# Varying an antibody Fv against the ribonuclease P protein

The target is the protein component of bacterial ribonuclease P, the enzyme that trims the 5′ ends of precursor tRNAs. The site combines its C-terminal tail, the preceding helix and neighboring surfaces.

Target: MLPRGNRLTSKRDFERVKQKGTLFNKGSIGLSVYNRGDQKPTRVGIIVSLKVSKKAVDRNKIKRMIRESIRRKLDSFKKGYDIVFLTKTSIIDKDSKSVDGNIANLLERGGLVEK

Starting Fv: VH: EVQLQESGPSLVKPSQTLSLTCSVTGDSITIFKWSWIRKFPGNKLEYMGYIKRGDKKDYHPSLKSRISITRDTSKNQYYLQLNSVTTEDTATYYCASLMRGVWGAGTTVTVSS VL: DIVLTQSPATLSVTPGDSVSLSCRASQSVDDRLHWYQQKSHESPRLLIKYATLRHSGIPSRFSGSGSGTDFTLSINSVETEDFGMYFCQQSNSDLDTFGGGTKLEIK

The two are predicted to dock like this:
Amino acid sequence: MLPRGNRLTSKRDFERVKQKGTLFNKGSIGLSVYNRGDQKPTRVGIIVSLKVSKKAVDRNKIKRMIRESIRRKLDSFKKGYDIVFLTKTSIIDKDSKSVDGNIANLLERGGLVEK
Amino acid sequence: EVQLQESGPSLVKPSQTLSLTCSVTGDSITIFKWSWIRKFPGNKLEYMGYIKRGDKKDYHPSLKSRISITRDTSKNQYYLQLNSVTTEDTATYYCASLMRGVWGAGTTVTVSS
Amino acid sequence: DIVLTQSPATLSVTPGDSVSLSCRASQSVDDRLHWYQQKSHESPRLLIKYATLRHSGIPSRFSGSGSGTDFTLSINSVETEDFGMYFCQQSNSDLDTFGGGTKLEIK
């Protein structure tokens, strides 16, 4: 699990990021980035839709892969953002190395980390 | 806003060590990646190397035996040393934070007797 | 070591022309290809990052395209202040590399 201060939790905040954020895509993953304009910790949400798999086991496995990649990079995040990772149906066939590489790319392009 | 400024000698004799300083304001050099780049006569750019978070560093293979990049976090400065210079090291030297697109003004160093 | 080959070496145009500058990588750099402009006696200016993302303050007449090994910088309706050197730079490997440059000059 991500630290509590780095979790995006409310439905309203998820909707704000999805509606007002800037969207970046790489492979089977999208990232929507919303600048809150403050200096509080960046919060992260992850959406794995039922279209990816109807099995909760599969969706939870995918969420865990994404969380682990983010957790390893958390110390490098700029503050003041709300971000949401979105998954495409093709992610079901991807391994953790491919997912990690795409997450790194999205965080760089979104302005959240530097290489 | 991040700003970088190079300082050091404009003339260095062959076989001596070229030493340059990059002074950074507006951000801490203890995080991110900080680079040295040089531009030769003829408008060719060469990436010389970097220092980044955790004091990690790497250098262009052709310079590896004679280059050193270091930093002083208390002064928010990072440094270039290039040993055993020749006239082929005559160039304009830049410090830069490439991902932010922020470069110093550059300092021209001539290596000559 | 990733080699970036820019072409043409020199491009002579009249203000108002639209142009394309090419950068080819010796191996894939994914989308980690960036474009710089450098005018005489100035520091390099970041134009495009990650192949297609215009840097803050860069006019919309500049655009980038490509991925993998083949990349293009396009300038739609060149203005007099656009003349100078253009470099591509990759950040896919641990050590960055620059292309040899394209000189954009007035015809």

All structures and outcomes here are model predictions, not experimental results. Numbering is sequential along each chain. Antibody residues are marked VH or VL, and unmarked residues belong to the target. Each variant is compared with the parent sequence, the best design so far.

## 1. VH R53K/VL D31L

VH Arg53 hydrogen-bonds to the Asp75 backbone. VL Asp31 forms salt bridges with Lys26 and Arg109 and hydrogen-bonds to Asn105. This variant is predicted to bind far more weakly than the parent sequence and is dropped. No reliable pose emerges; leucine's inability to pair with basic residues may contribute.

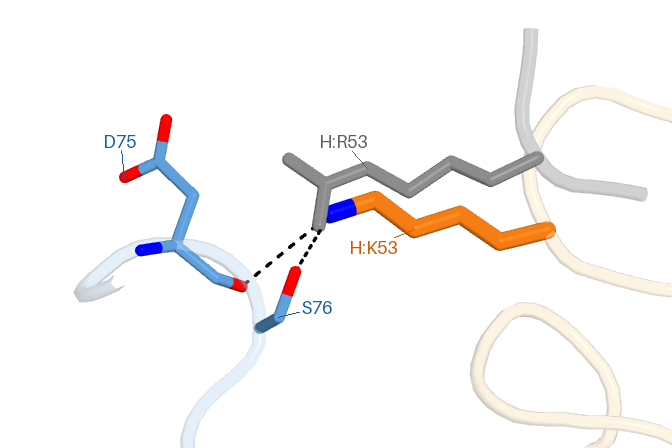
VH R53K near Asp75 and Ser76, with the old side chain gray, the new one orange and target residues blue. The close-ups each come from a single predicted structure, whose polar contacts are dashed; some don't hold up in repeat predictions, and the text doesn't count them.

## 2. VH I31P/VH F32M/VL R32D

VH Ile31 makes no consistent contact, VH Phe32 rests against Glu114, and VL Arg32 pairs with Glu108. After these mutations, the modelled hold is far looser, so the parent stays. The pose is uncertain, but aspartate could repel Glu108 and proline could distort CDR-H1.

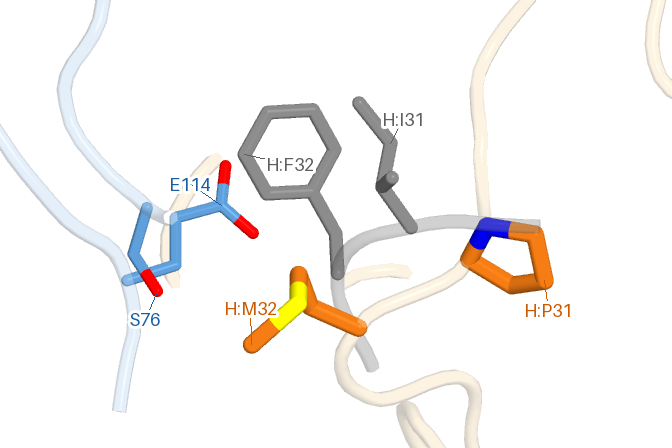
VH I31P/F32M overlaid on the parent's pose, near Ser76 and Glu114.

## 3. VH R53L/VL R32N

These mutations replace the arginines contacting Asp75 and Glu108. The computed interface is likely far worse, and the variant is discarded. Without a dependable pose, the cause remains unclear.

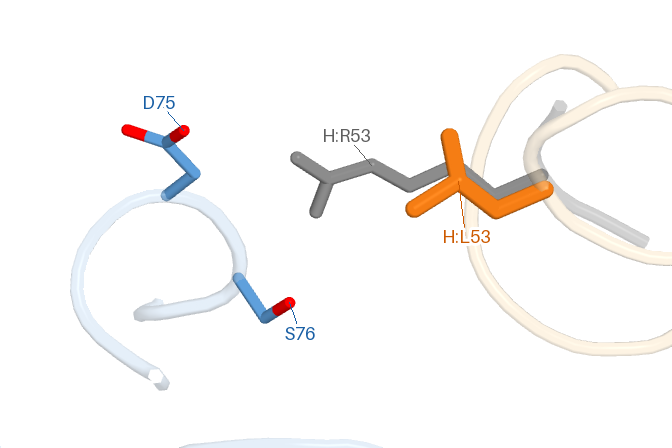
VH R53L overlaid on the parent's pose, near Asp75 and Ser76.

## 4. VH M99I

VH Met99, in CDR-H3, lies against Glu114. With isoleucine, predicted affinity increases, and this becomes the parent sequence.

VH Ile99 keeps that contact. VH Asp27 gains a salt bridge with Lys78 and VH Phe32 reaches Leu112 and Val113, while VL Ser91 loses a backbone hydrogen bond to Lys115. The stiffer, branched side chain may help CDR-H1 settle against the tail.

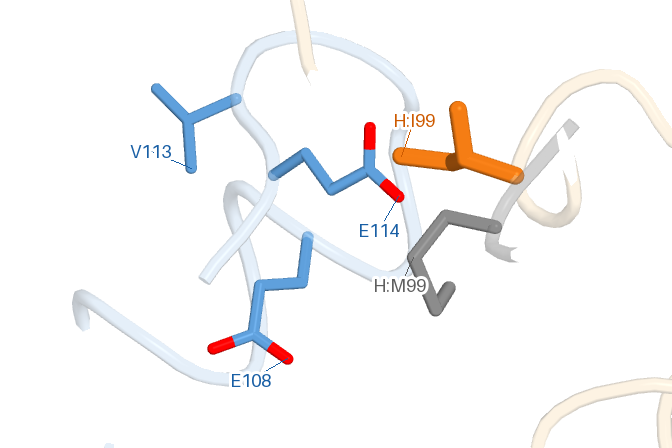
VH M99I with Glu108, Val113 and Glu114.

## 5. VL R32Y/Y50F

VL Arg32 pairs with Glu108 and touches Lys115, while VL Tyr50 lies across Glu108 and Arg109. This variant is predicted to bind far more weakly and is set aside.

VL Tyr32 hydrogen-bonds to Asn105 and still touches Lys115, and VL Phe50 preserves the ring's packing. The lost salt bridge may matter in this parent, though neither mutation is tested alone.

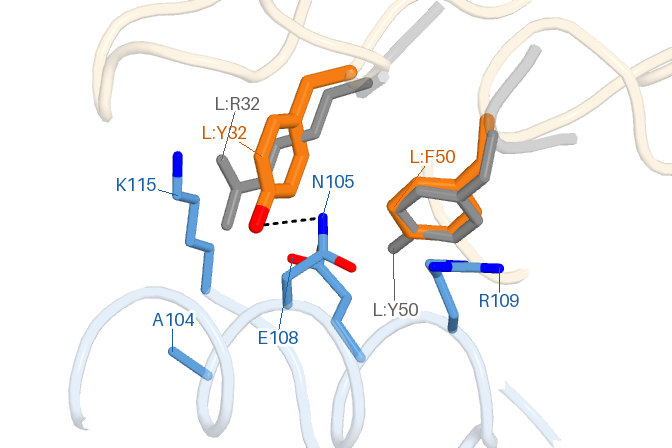
VL R32Y/Y50F with Asn105, Glu108, Arg109 and Lys115.

## 6. VH F32W

VH Phe32 sits among Lys78, Leu112, Val113 and Glu114. With tryptophan, the Fv is expected to hold far more loosely, so the parent stays. The pose shifts, losing the Leu112 contact and the bridge from VH Asp27 to Lys78. The larger ring probably fits poorly.

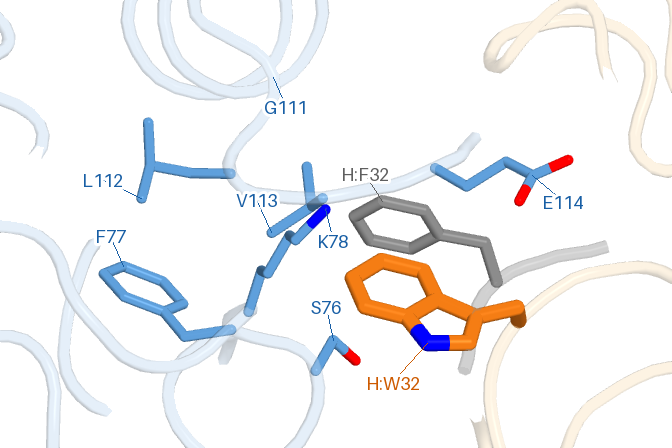
VH F32W with Lys78, Leu112, Val113 and Glu114.

## 7. VH F32L/VL R32Y/VL L53E

VH Phe32 contacts Lys78 and the tail, VL Arg32 pairs with Glu108, and VL Leu53 touches Phe24 and Arg109. The modelled interface is likely far worse, and the variant is dropped. No trustworthy pose shows which mutation is responsible.

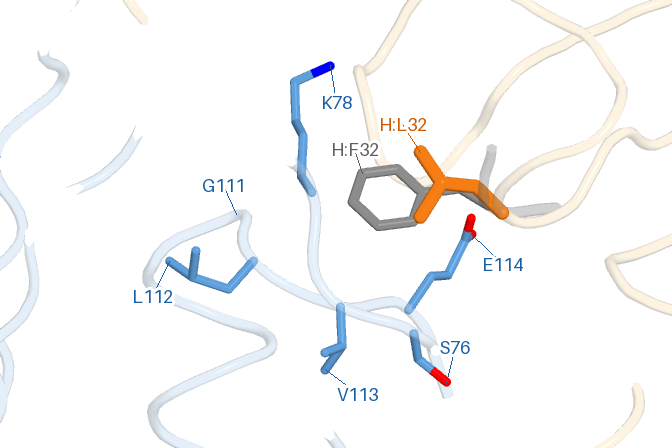
VH F32L overlaid on the parent's pose, near Lys78 and Leu112 through Glu114.

## 8. VH I31Q/F32L

VH Ile31 has no steady partner, whereas VH Phe32 touches Lys78 and Leu112 through Glu114. With both mutations, predicted affinity increases, giving a new parent sequence.

VH Gln31 lies against Lys78 and hydrogen-bonds to the Lys79 backbone, while VH Leu32 retains Lys78 and Val113. VH Lys33 gains a hydrogen bond to the Lys115 backbone, VH Arg53 meets Ser76, and VH Ile99 meets Gly111. A polar amide beside a smaller hydrophobic residue may seat the loop better, but their contributions cannot be separated.

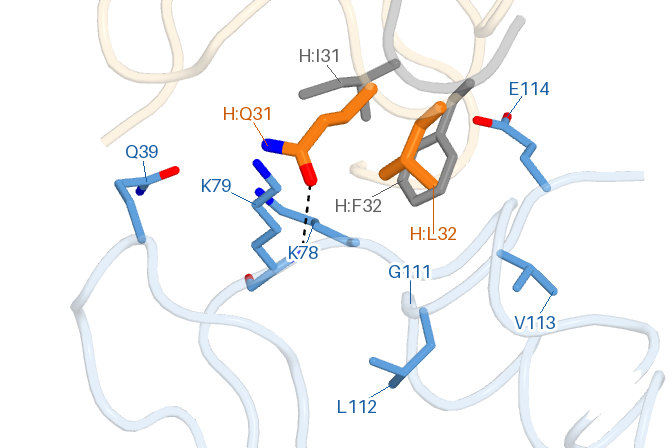
VH I31Q/F32L with Lys78, Lys79 and Val113.

## 9. VL L53E

VL Leu53 rests against Arg109. This variant is predicted to bind about as strongly as the parent sequence, which is retained. The glutamate only grazes Phe24 and Arg109. VL Tyr50 gains a hydrogen bond to Glu108 as VL Asp31 loses its bridge to Arg109, and these changes may cancel.

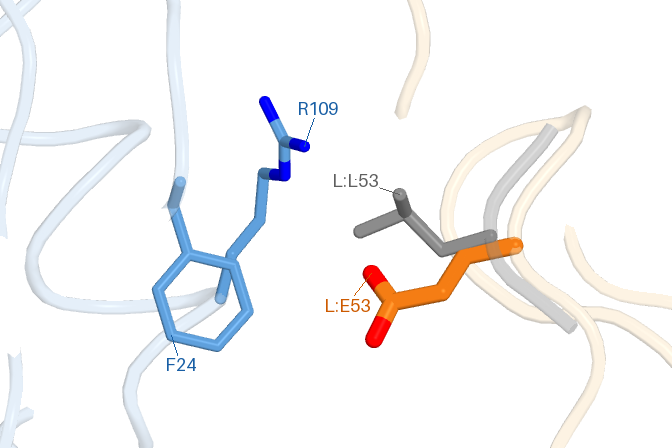
VL L53E with Phe24 and Arg109.

## 10. VL R32Y/A51I

VL Arg32 contacts Glu108 and Lys115, while VL Ala51 has no lasting contact. After these mutations, the predicted hold is far looser, and neither is kept.

VL Tyr32 hydrogen-bonds to Asn105 and touches Glu108 and Lys115. VL Ile51 finds no partner, and VL Leu53 loses Arg109. The missing salt bridge or added bulk in CDR-L2 could contribute.

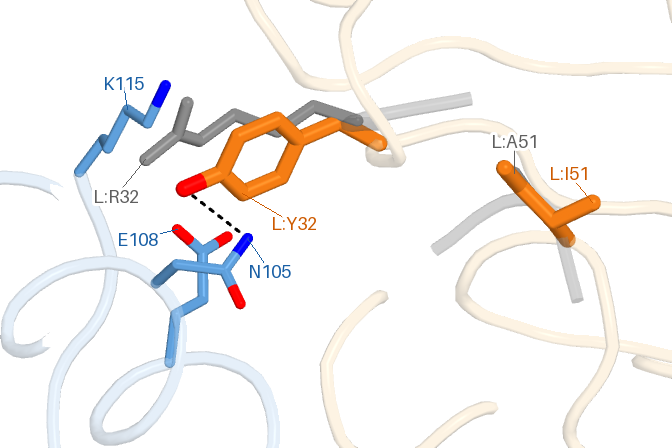
VL R32Y/A51I with Asn105, Glu108 and Lys115.

## 11. VH K33R

VH Lys33 lies against Glu114, bonds to it through its own backbone, and hydrogen-bonds to the Lys115 backbone. The computed interface is likely worse, so lysine stays.

VH Arg33 touches both residues without those bonds, and VH Ile99 loses its backbone bond to Glu114. The bulkier charged group, now close to the positive Lys115, probably disturbs this network.

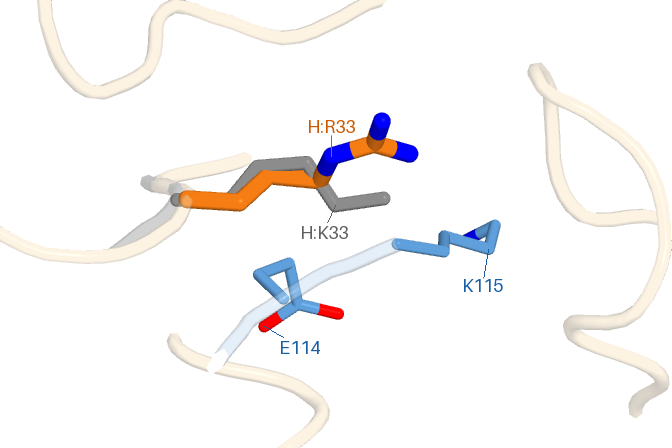
VH K33R with Glu114 and Lys115.

## 12. VH R53Y/VL R32Y/VL Y50F

VH Arg53 contacts Asp75 and Ser76, VL Arg32 contacts Glu108 and Lys115, and VL Tyr50 covers Glu108 and Arg109. As a result of these mutations, predicted affinity increases, and all three enter the parent sequence.

VH Tyr53 rests on Ser76, VL Tyr32 on Asn105 and Lys115, and VL Phe50 on Glu108 and Arg109. The Asp75 hydrogen bond, the Glu108 salt bridge and VL Leu53's contact with Arg109 disappear, so contacts do not explain the gain. The contrast with variant 5 may reflect VH Tyr53, the altered CDR-H1, or both.

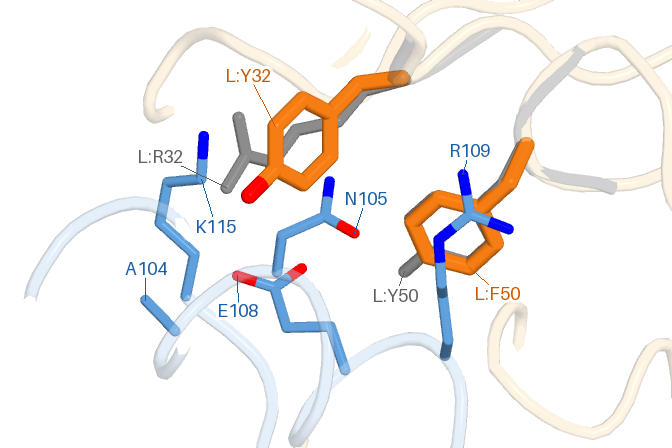
VL R32Y/Y50F with Asn105, Glu108, Arg109 and Lys115.

## 13. VH K52E/VL D31L

VH Lys52 hydrogen-bonds to the Lys115 backbone, and VL Asp31 engages Lys26, Asn105 and Arg109. This variant is predicted to bind far more weakly and is discarded.

The Fv adopts a different pose, with VH Glu52 touching Phe24 and pairing with Arg109, and VL Leu31 disengaged. Losing both polar anchors probably undermines the original arrangement.

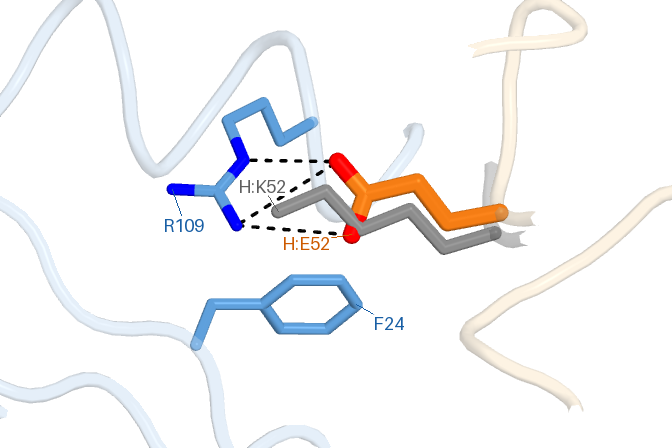
VH K52E with Phe24 and Arg109, the parent overlaid on the new pose.

## 14. VL N92G

VL Asn92 hydrogen-bonds to Lys115 through both backbone and side chain. With glycine, the modelled hold is about as tight, and the parent stays. VL Gly92 only brushes Lys115, suggesting that those bonds add little net stability.

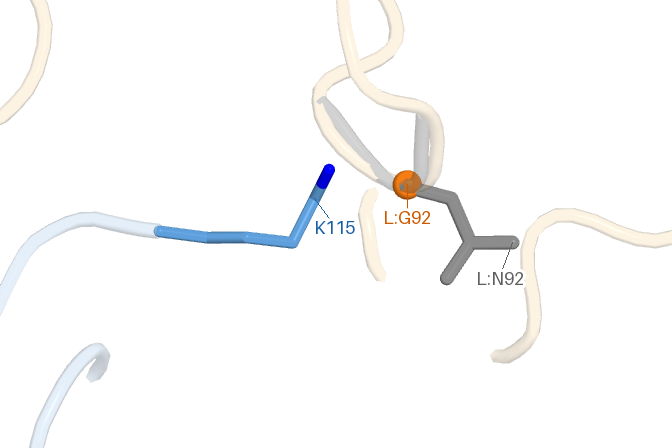
VL N92G with Lys115.

## 15. VH Q31I/VH L32F/VL F50Y

These mutations restore starting residues. VH Gln31 and VH Leu32 together contact Lys78, Lys79 and Val113, while VL Phe50 covers Glu108 and Arg109. The predicted interface is likely far worse, so the parent stays. No reliable pose forms; the other acquired mutations may depend on one or more of these residues.

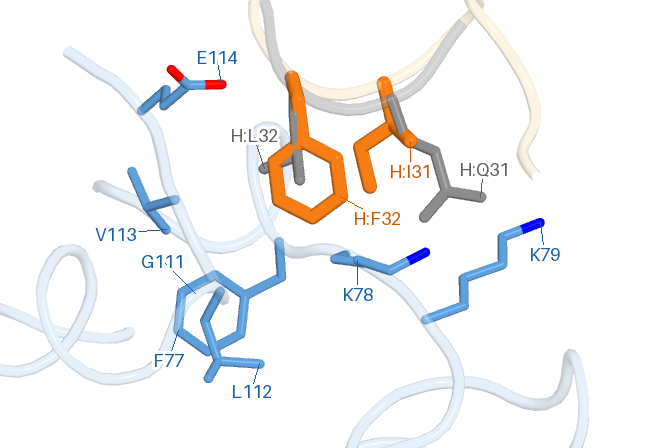
VH Q31I/L32F overlaid on the parent's pose, near Lys78, Lys79 and Val113.

## 16. VL D31P/Y32F

VL Asp31 bridges Lys26 and Arg109, and VL Tyr32 touches Asn105 and Lys115. With these mutations, computed affinity falls sharply, and the variant is dropped. The pose is unresolved, but proline removes the negative charge and may bend CDR-L1. The lost tyrosine hydroxyl could also matter.

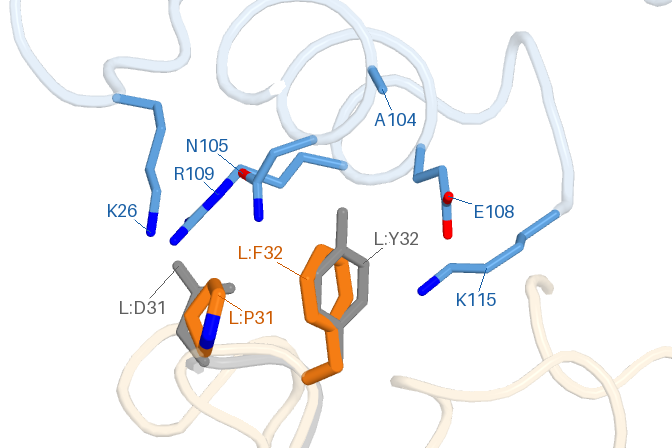
VL D31P/Y32F overlaid on the parent's pose, near Lys26, Asn105, Arg109 and Lys115.

## 17. VH L32F/I99R

VH Leu32 touches Lys78 and Val113, and VH Ile99 touches Gly111 and Glu114. This variant is predicted to bind far more weakly and is not kept.

VH Phe32 adds a Glu114 contact, while VH Arg99 loses Gly111 and meets Glu114 without a salt bridge. VH Gln31 releases Lys78 and Lys79, and VL Asn92 loses a bond to Lys115. The two larger side chains may crowd the loops.

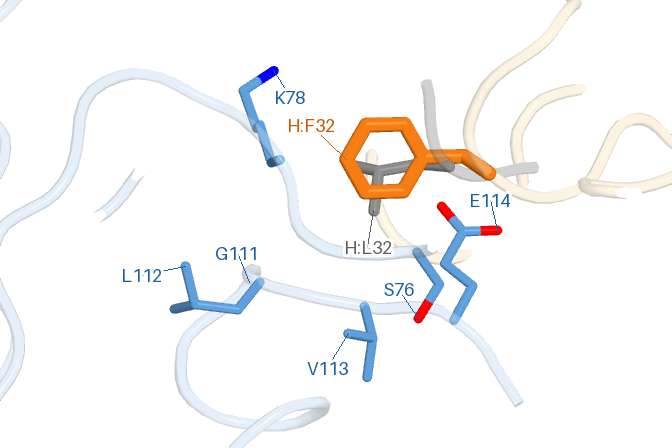
VH L32F with Lys78, Val113 and Glu114.

## The resulting design and what the target favors

Variant 12 is the best overall, with far stronger predicted binding than the start and a confidently modelled interface. It carries VH I31Q/F32L/R53Y/M99I and VL R32Y/Y50F.

Final Fv: VH: EVQLQESGPSLVKPSQTLSLTCSVTGDSITQLKWSWIRKFPGNKLEYMGYIKYGDKKDYHPSLKSRISITRDTSKNQYYLQLNSVTTEDTATYYCASLIRGVWGAGTTVTVSS VL: DIVLTQSPATLSVTPGDSVSLSCRASQSVDDYLHWYQQKSHESPRLLIKFATLRHSGIPSRFSGSGSGTDFTLSINSVETEDFGMYFCQQSNSDLDTFGGGTKLEIK

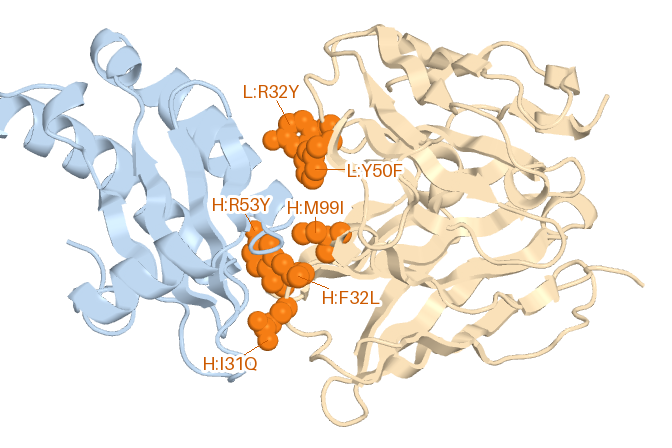
The final complex, with the target pale blue, the Fv pale orange and mutated side chains as orange spheres.

Along the tail, the predictions favor medium-sized hydrophobic side chains, VH Leu32 and VH Ile99, with VH Lys33 and VH Lys52 bonding to the Lys115 backbone. They favor acidic partners for the basic patches: VL Asp30 at Lys26, VL Asp31 at Lys26 and Arg109, and VH Asp27 at Lys78, beside the amide of VH Gln31. The aromatic VH Tyr53, VL Tyr32 and VL Phe50 are favored as a set, with the altered CDR-H1 in place.

The predictions disfavor tryptophan at VH 32, arginine at VH 33, and enlarging VH 32 and VH 99 together. Every variant replacing VL Asp31 also fares far worse, although each carries another mutation.